# A nanobody against a Priestia DUF2634 protein, side chain by side chain

The starting design is a 113-residue nanobody that lies across an acidic helix and the neighbouring strands of its target, a DUF2634 domain-containing protein from Priestia.

Target: MISPKLENGDLVMKDGNLIMISGDEELIQSVQSILRTRKGEFFLDPDYGLSYDNLLSKGASEAEIRDDIIEALSKDDRIGAVTNISFVKEGRTLKISLTIQKQDETELTIDEVGLNA

Starting nanobody: DVQLQASGGGSVQAGGSLRLSCVASQNILDFYNMGWYRQVPGSQRERVALITRRGTYYAGSVEGRFTISRDNAKNSIYLQMNNLKPEDSAVYYCRAADDKLYWGQGTQVTVSS

Backbone model:
């Protein structure tokens, strides 16, 4: 898959042209986008994104939040598995690290994705 | 250590059905997910079906024909394969995941035209 590179939600341009990304860089950007998009926020695909209901709930367990992350990423068939999901809470900010296994069984680690609560 | 025992492979004519089973040595609710993968010689393994605590997901090539299911009391997952095609011929592997990945041995599925 090939996609335009984004920084802070904005298209990146060089010499008047879009910078395009592919391979692992594109997959990492896609995962970050999914995790940072609240489910229901994207009107063309209401199932796109991460459910934030448990993240915003005071009583939710880490297991429930982990399941939300797995569900959000499991729609992408380029992702064979999601493992090693961990959380770092820094005040009101939640950061997520995880490993994805691609269909060729190679792994990518995605570190400390800050979530929009 | 976690063991996954896959079974139910065999030979079948195109249009036929098979049901694969995978029994885990531990409570399958302790895994984040489980799934079925397949591999033809010379190719990479591909995800066929995935079951999480909340849903099921399928490769486009099998959607509508294959169904993954779970029986928690038997620590098992299943793959019901209907309307089989010659391109479904492969070794099928059961897989479970938590903070580690666990693979079962393969079971051969052969679909003749």
């Amino acid at each position: 898959m090939i996609s335009p590179k984004l920084e802070n939600g904005d298209l990146v341009m060089k010499d008047g042209n879009l910078i395009m990304i592919s391979g692992d860089e594109e997959l990492i950007q896609s995962v970050q986008s999914i995790l940072r998009t609240r489910k229901g926020e994207f009107f063309l695909d209401p199932d796109y994104g991460l459910s934030y209901d448990n993240l915003l709930s005071k009583g939710a367990s880490e297991a429930e939040i982990r399941d939300d992350i797995i569900e959000a990423l499991s729609k992408d068939d380029r992702i064979g598995a999601v493992t090693n999901i961990s959380f770092v809470k820094e005040g009101r900010t939640l950061k997520i690290s995880l490993t994805i296994q691609k269909q060729d069984e190679t792994e990518l680690t995605i570190d400390e994705v800050g979530l929009n609560a | 250590d976690v063991q996954l025992q896959a079974s139910g492979g065999g030979s079948v004519q195109a249009g036929g059905s098979l049901r694969l089973s995978c029994v885990a040595s531990q409570n399958i609710l302790d895994f984040y997910n489980m799934g079925w993968y397949r591999q033809v010689p010379g190719s990479q393994r591909e995800r066929v079906a995935l079951i999480t605590r909340r849903g099921t997901y399928y490769a486009g090539s099998v959607e509508g024909r294959f169904t993954i299911s779970r029986d928690n009391a038997k620590n098992s997952i299943y793959l019901q394969m209907n309307n089989l095609k010659p391109e479904d011929s492969a070794v099928y592997y059961c897989r479970a995941a938590d903070d580690k990945l666990y693979w079962g041995q393969g079971t051969q599925v052969t679909v003749s035209s």

All structures, and all judgments of whether a substitution helps, hurts or preserves binding, are computed rather than measured. Numbering is sequential along each chain and follows no antibody scheme.

CDR2 covers the helix: Arg53 and Arg54 form salt bridges with target Asp67 and Asp68, respectively, while Thr52 and Tyr57 hydrogen-bond to target Glu71. Tyr32 of CDR1 rests against target Arg66 and Ile70. In CDR3, Arg95 and Leu101 meet the strands around target Gln101, and framework residues Tyr37, Gln44, Arg45 and Arg47 complete the footprint. Each step modifies the best design so far, called the parent.

## The helix face and the CDR3 tip

Step 1 combines Y32T and Y57M, and predicted binding is far weaker than for the parent. The variant cannot be placed reliably on the target. Removing both rings may cost too much packing along the helix, but the blame cannot be divided.

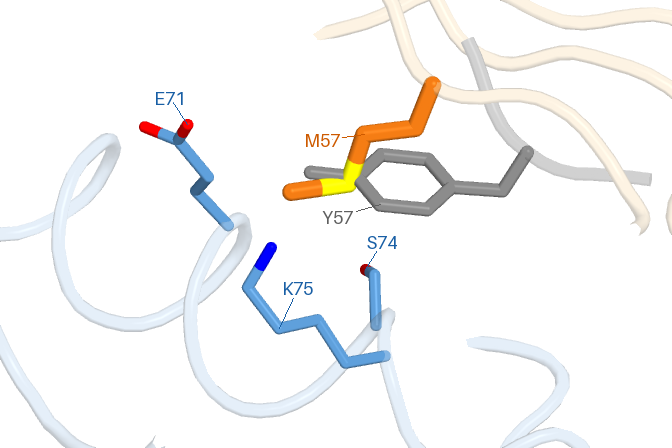
Y57M beside target Glu71, Ser74 and Lys75, with the old side chain gray, the new one orange and target residues blue. Dashes in these pictures mark polar contacts in a single prediction; the text follows the consensus of the predictions, so the two can differ.

In step 2, R54P with D99N is predicted to make a poorer binder. No dependable complex emerges. Binder Asp99 only grazes target Asn84, whereas binder Arg54 pairs with target Asp68 and bonds to the backbone of target Glu64. Proline can copy neither interaction, making it the likelier culprit.

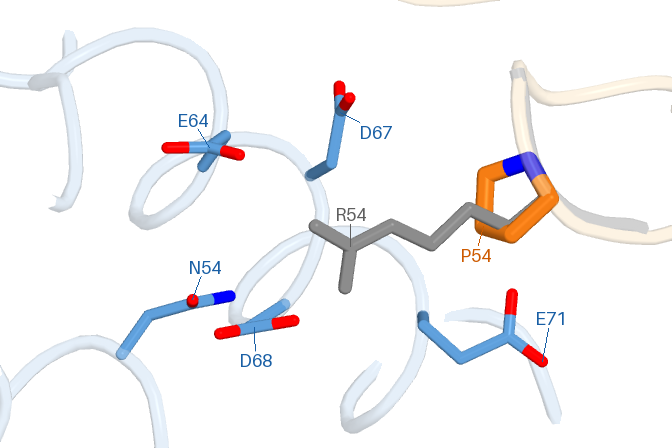
R54P with target Glu64, Asp67, Asp68 and Glu71.

Step 3, R53S plus D98G, is likely very detrimental to binding. The variant's position is uncertain, but serine cannot keep the salt bridge to target Asp67, and glycine may loosen CDR3.

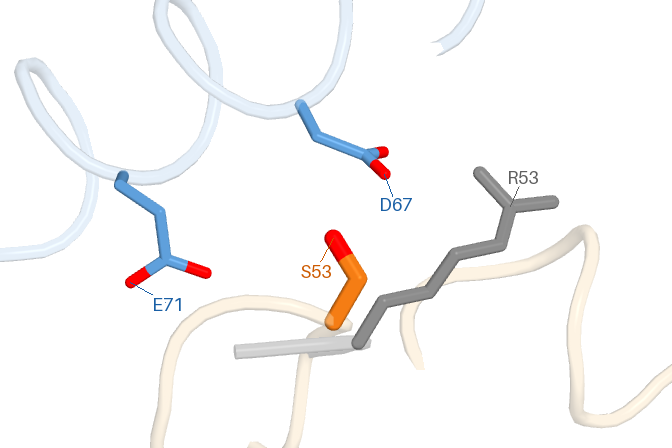
R53S near target Asp67 and Glu71, with the variant laid onto the parent's pose.

Taken on its own in step 4, D98N appears binding-neutral in the prediction. Aspartate and asparagine both just brush target Thr83, so the charge here seems to matter little. The parent stays.

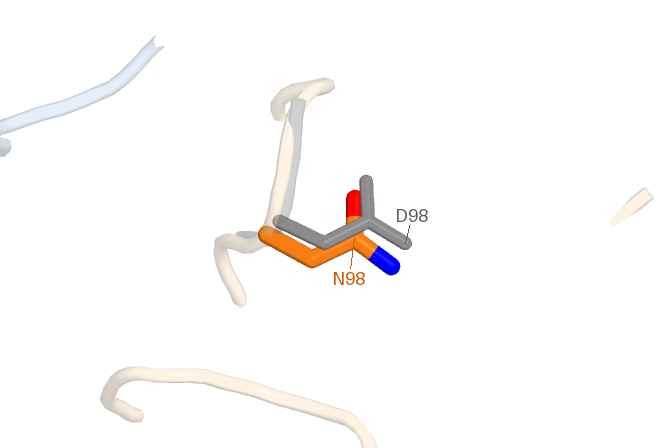
D98N, with no target residue close enough to draw.

With T52R and R54H in step 5, modelled engagement of the target wanes sharply. There is no trustworthy pose to inspect. Arginine may crowd the spot where threonine bonds to target Glu71, and the shorter, mostly neutral histidine is a poor partner for target Asp68.

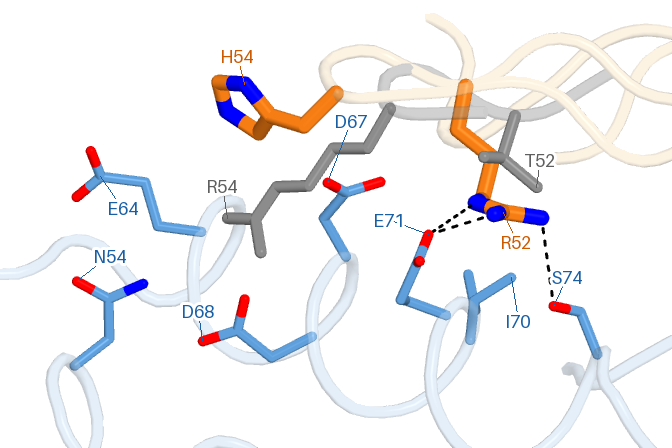
T52R and R54H with target Asp67, Asp68, Glu71 and Ser74.

## CDR1 and CDR3 along the strands

Step 6 makes Y32Q alone, and predicted binding is stronger than for the parent. Glutamine keeps tyrosine's contact with target Ile70, trades target Arg66 for Ala81, and hydrogen-bonds to the backbone of target Val82. A flexible amide suits exposed strand backbone, which plausibly outweighs two losses elsewhere: binder Tyr37's bond to target Gly80 and binder Gln44's contact with target Asp104. Y32Q is carried forward.

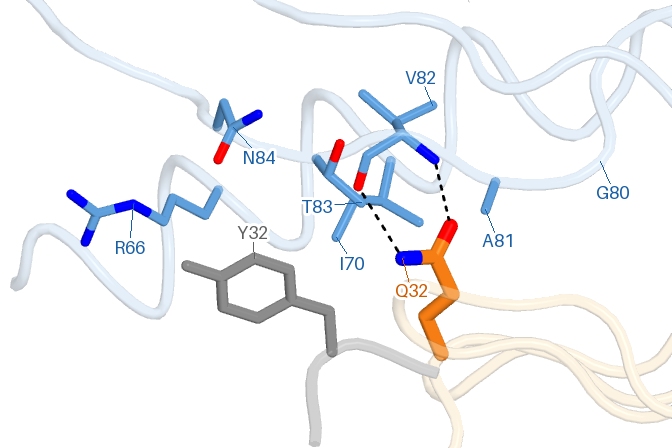
Y32Q among target Arg66, Ile70, Ala81 and Val82.

In step 7, Q32N with K100E is predicted to give a much poorer binder. Asparagine, one methylene shorter, still meets target Ile70 but misses Ala81 and the Val82 backbone. Binder Glu100 also gives up lysine's faint contact with target Gln101. Lost reach is a reasonable explanation, though the charge reversal near an acidic target may contribute.

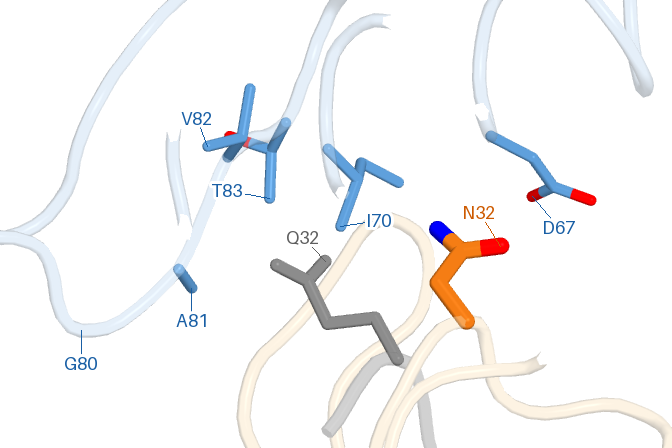
Q32N with target Ile70, Ala81 and Val82.

Step 8, R95N, is likely neutral for binding relative to the parent. The arginine's hydrogen bond to target Gln103 disappears and asparagine finds no lasting partner, so that bond looks dispensable in this design. The parent keeps Arg95.

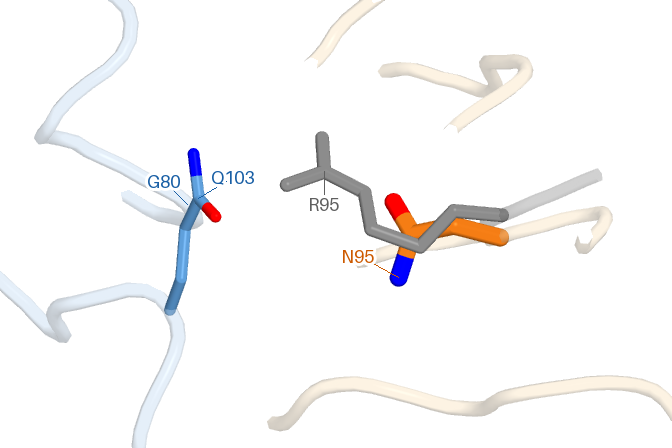
R95N near target Gly80 and Gln103.

Taken together in step 9, D99L and L101E are predicted to disfavor binding strongly. The model settles on no convincing arrangement. The parent's Leu101 lies against target Gly80, Gln103 and Glu105, so glutamate there would probably face a like charge. Binder Asp99 makes only marginal contact, although replacing it could alter the loop.

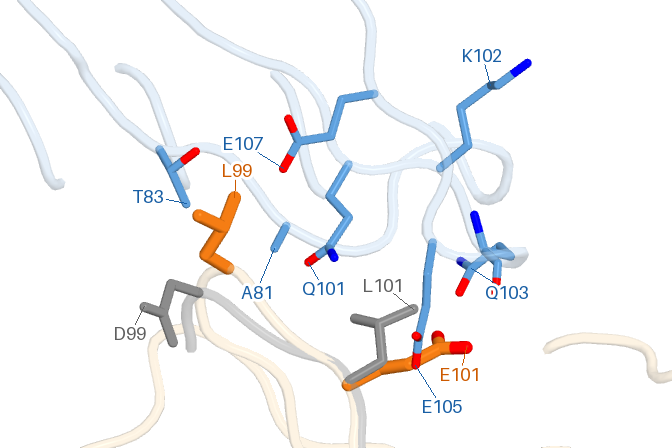
D99L and L101E laid onto the parent's pose, near target Thr83, Gln101, Gln103 and Glu105.

With A97G in step 10, computed engagement weakens. Alanine only skims target Gly80 and Ala81, and glycine makes no stable contact, yet the surroundings rearrange. Binder Gln32 loses its bond to target Val82, while binder Asn33, Tyr37 and Arg47 gain bonds to target Val82, Gly80 and Gln103, respectively. The methyl group may help hold the loops in register.

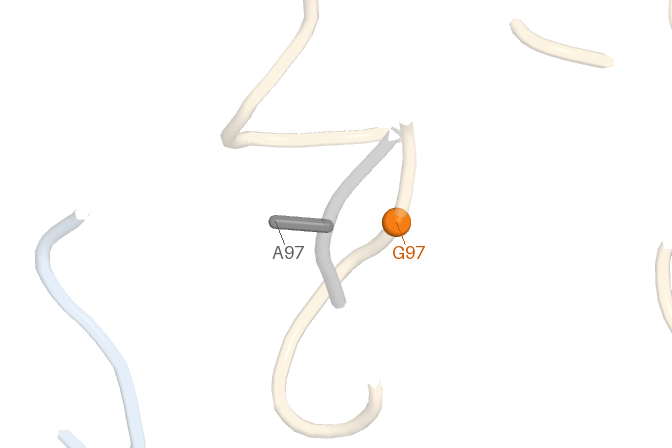
A97G with the old binder laid onto the new pose and no target residue close enough to draw.

## CDR2 on the helix, CDR3 on the strands

Step 11 pairs R54Q with L101V, and predicted binding falls far below the parent's. Without a reliable complex, chemistry is the only guide: glutamine lacks the charge to pair with target Asp68, and valine has less reach toward target Gln103 and Glu105.

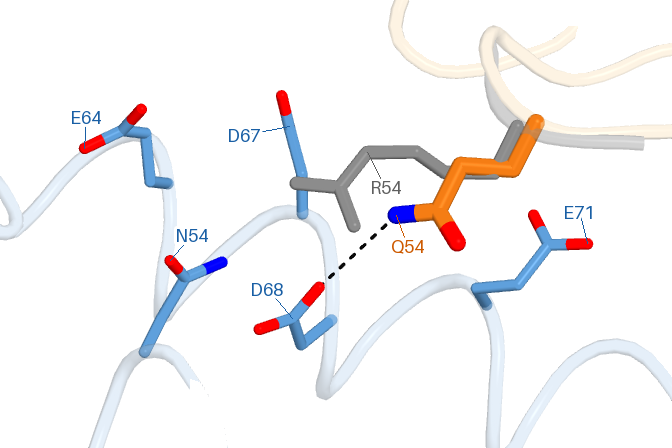
R54Q with target Glu64, Asp67, Asp68 and Glu71.

In step 12, N33Y with Y57E is expected to leave a poorer binder. Binder Tyr33 keeps the hydrogen bond to the backbone of target Gly80 and adds packing there. Binder Glu57 gains a salt bridge to target Lys75 but loses both packing and a hydrogen bond with target Glu71. Placing a carboxylate near that acid may cost more than the bridge returns, though N33Y could share the blame.

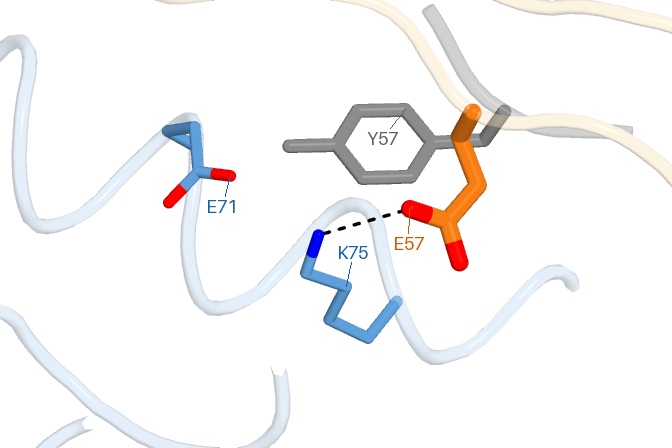
Y57E beside target Glu71 and Lys75.

Step 13, T52N plus R54G, is likely to harm binding severely. The variant has no well-defined placement. Glycine removes the side chain that spans the helix's acids, and asparagine may not reproduce threonine's bond to target Glu71.

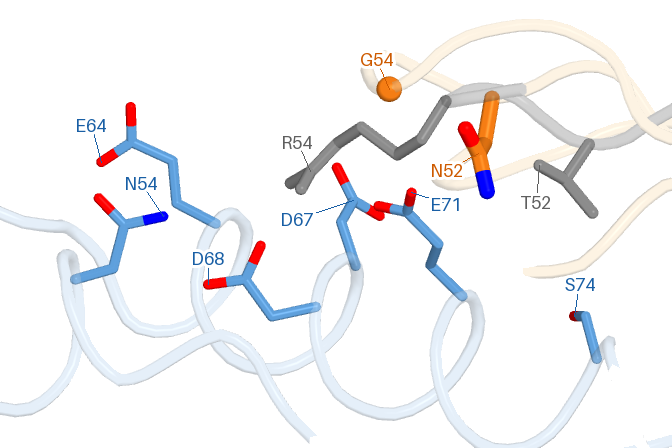
T52N and R54G with target Asp67, Asp68, Glu71 and Ser74.

As a pair in step 14, D30N and T52L appear to favor binding in the model. Binder position 30 has no persistent contact before or after. Leucine gives up threonine's hydrogen bond and settles against target Glu71 and Ser74, while binder Arg54 gains a salt bridge to that same glutamate. Leucine may be covering the helix while freeing the carboxylate for arginine, but removing a negative charge at 30 could also help. Both are carried forward.

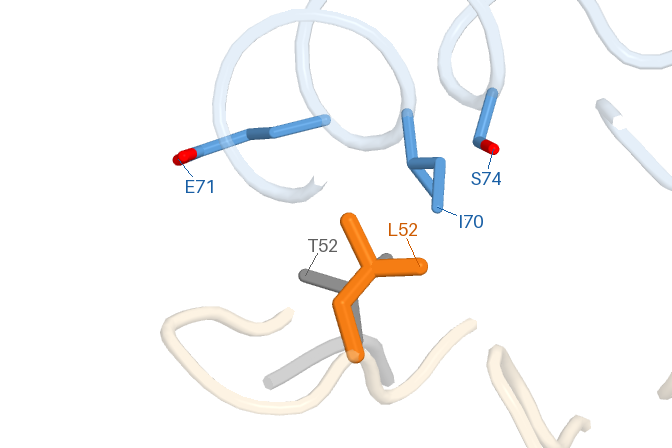
T52L with target Ile70, Glu71 and Ser74.

With Y57M and L101F in step 15, predicted engagement intensifies. Methionine loses tyrosine's hydrogen bond but lies along target Glu71, Ser74 and Lys75. Phenylalanine keeps leucine's partners, adds target Gln101 and Lys102, and bonds through its own backbone to target Glu105. Broader packing plausibly offsets the loss of binder Arg47's bond to target Lys75 and binder Leu50's contact with target Ser74. Both join the parent. Y57M was also in step 1, so its value cannot be read from either pair alone.

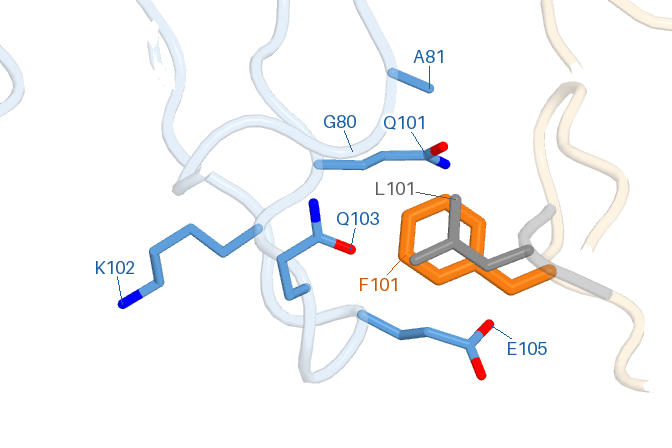
L101F among target Gly80, Gln101, Lys102, Gln103 and Glu105.

Step 16 introduces Q32H and L52S, and computed binding is much weaker than for the parent. The nanobody adopts a different pose. Histidine sits against target Asp67, abandoning Ile70, Ala81 and the Val82 backbone, while serine replaces leucine's packing with a hydrogen bond to target Glu71. Losing both holds may be what lets the binder shift.

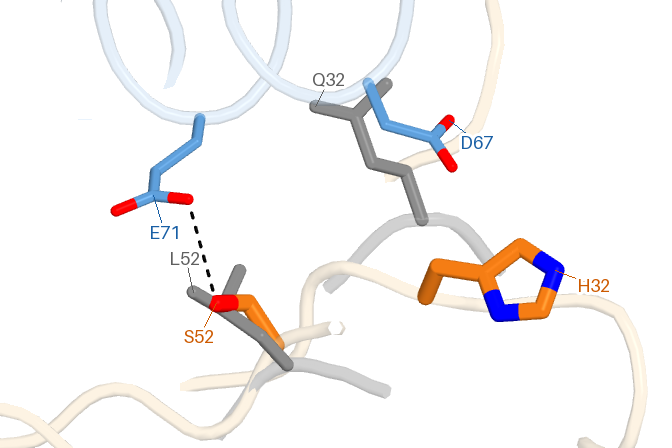
Q32H and L52S near target Asp67 and Glu71, with the old binder laid onto the new pose.

## The CDR3 base and the acidic patch

In step 17, R95Y with F101Y is predicted to make a far poorer binder. Binder Tyr95 bonds to the backbone of target Gly80, as this parent's arginine does, but binder positions 95 and 37 both lose their bonds to target Gln103. Binder Tyr101 retains only packing with target Gln101 and Glu105. Two new phenols may fit this patch badly.

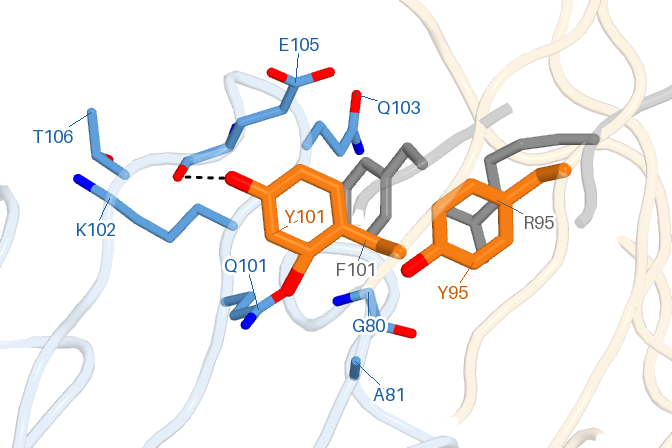
R95Y and F101Y with target Gly80, Gln101, Gln103 and Glu105.

Step 18, R54Q plus F101H, is likely highly detrimental to binding. The docking is too uncertain to interpret. Glutamine cannot keep the salt bridges to target Asp68 and Glu71, and histidine offers the strands a smaller, more polar ring.

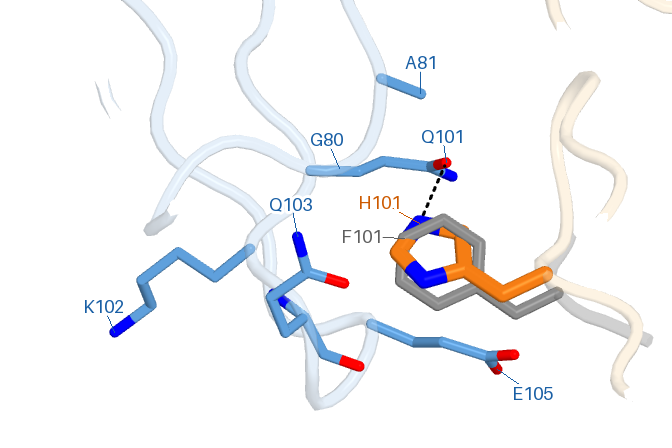
F101H with target Gly80, Gln101, Gln103 and Glu105.

Taken together in step 19, R54K and R95T appear to disfavor predicted binding strongly. Lysine preserves the salt bridges to target Asp68 and Glu71. Threonine loses the bonds to target Gly80 and Gln103, binder Tyr37 releases target Gln103, and binder Phe101 slips off target Gln101 and Lys102. That points toward position 95, but R95N was neutral earlier. Threonine may fit worse, Arg95 may matter more beside Phe101, or lysine may carry a cost the contacts do not show.

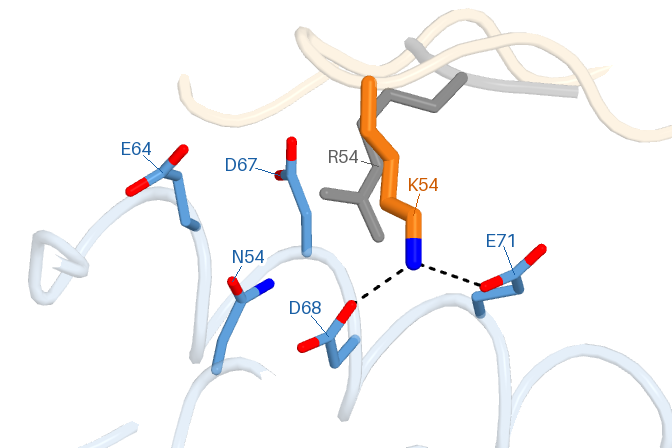
R54K with target Asp67, Asp68 and Glu71.

## The whole interface

The best design comes from step 15 and carries D30N, Y32Q, T52L, Y57M and L101F. It is predicted to bind far better than the start, and its interface is modelled with confidence.

Final nanobody: DVQLQASGGGSVQAGGSLRLSCVASQNILNFQNMGWYRQVPGSQRERVALILRRGTMYAGSVEGRFTISRDNAKNSIYLQMNNLKPEDSAVYYCRAADDKFYWGQGTQVTVSS

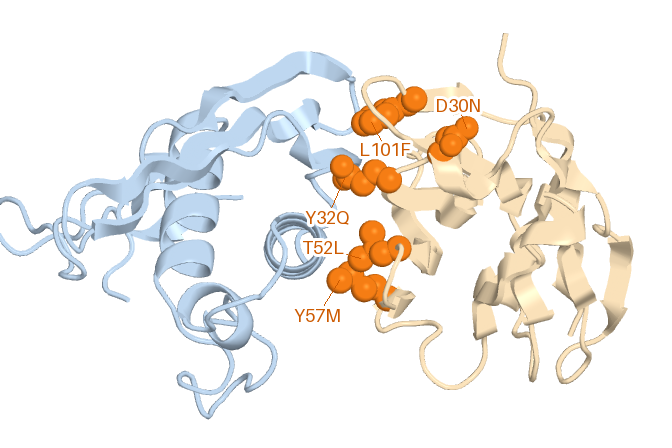
The final complex, with the target pale blue, the binder pale orange and side chains that differ from the start as orange spheres.

Against the helix, the predictions favor positive charge flanked by nonpolar packing. Binder Arg53 and Arg54 pair with target Asp67, Asp68 and Glu71, while binder Leu52 and Met57 cover the stretch from target Glu71 to Lys75. Every variant replacing either arginine fares worse, although each carries a second substitution.

Along the strands, they favor polar side chains that reach the backbone: binder Gln32 to target Val82, and binder Asn33 and Arg95 to target Gly80. Gln32 is the only gain isolated by a single substitution. A nonpolar ring at binder position 101 seems to suit the surface from target Gln101 to Glu105.

The predictions argue against glycine at binder position 97 and, less cleanly because the evidence comes from pairs, against shorter side chains at 32, acids at 57, tyrosine or threonine at 95, and small or polar residues at 101.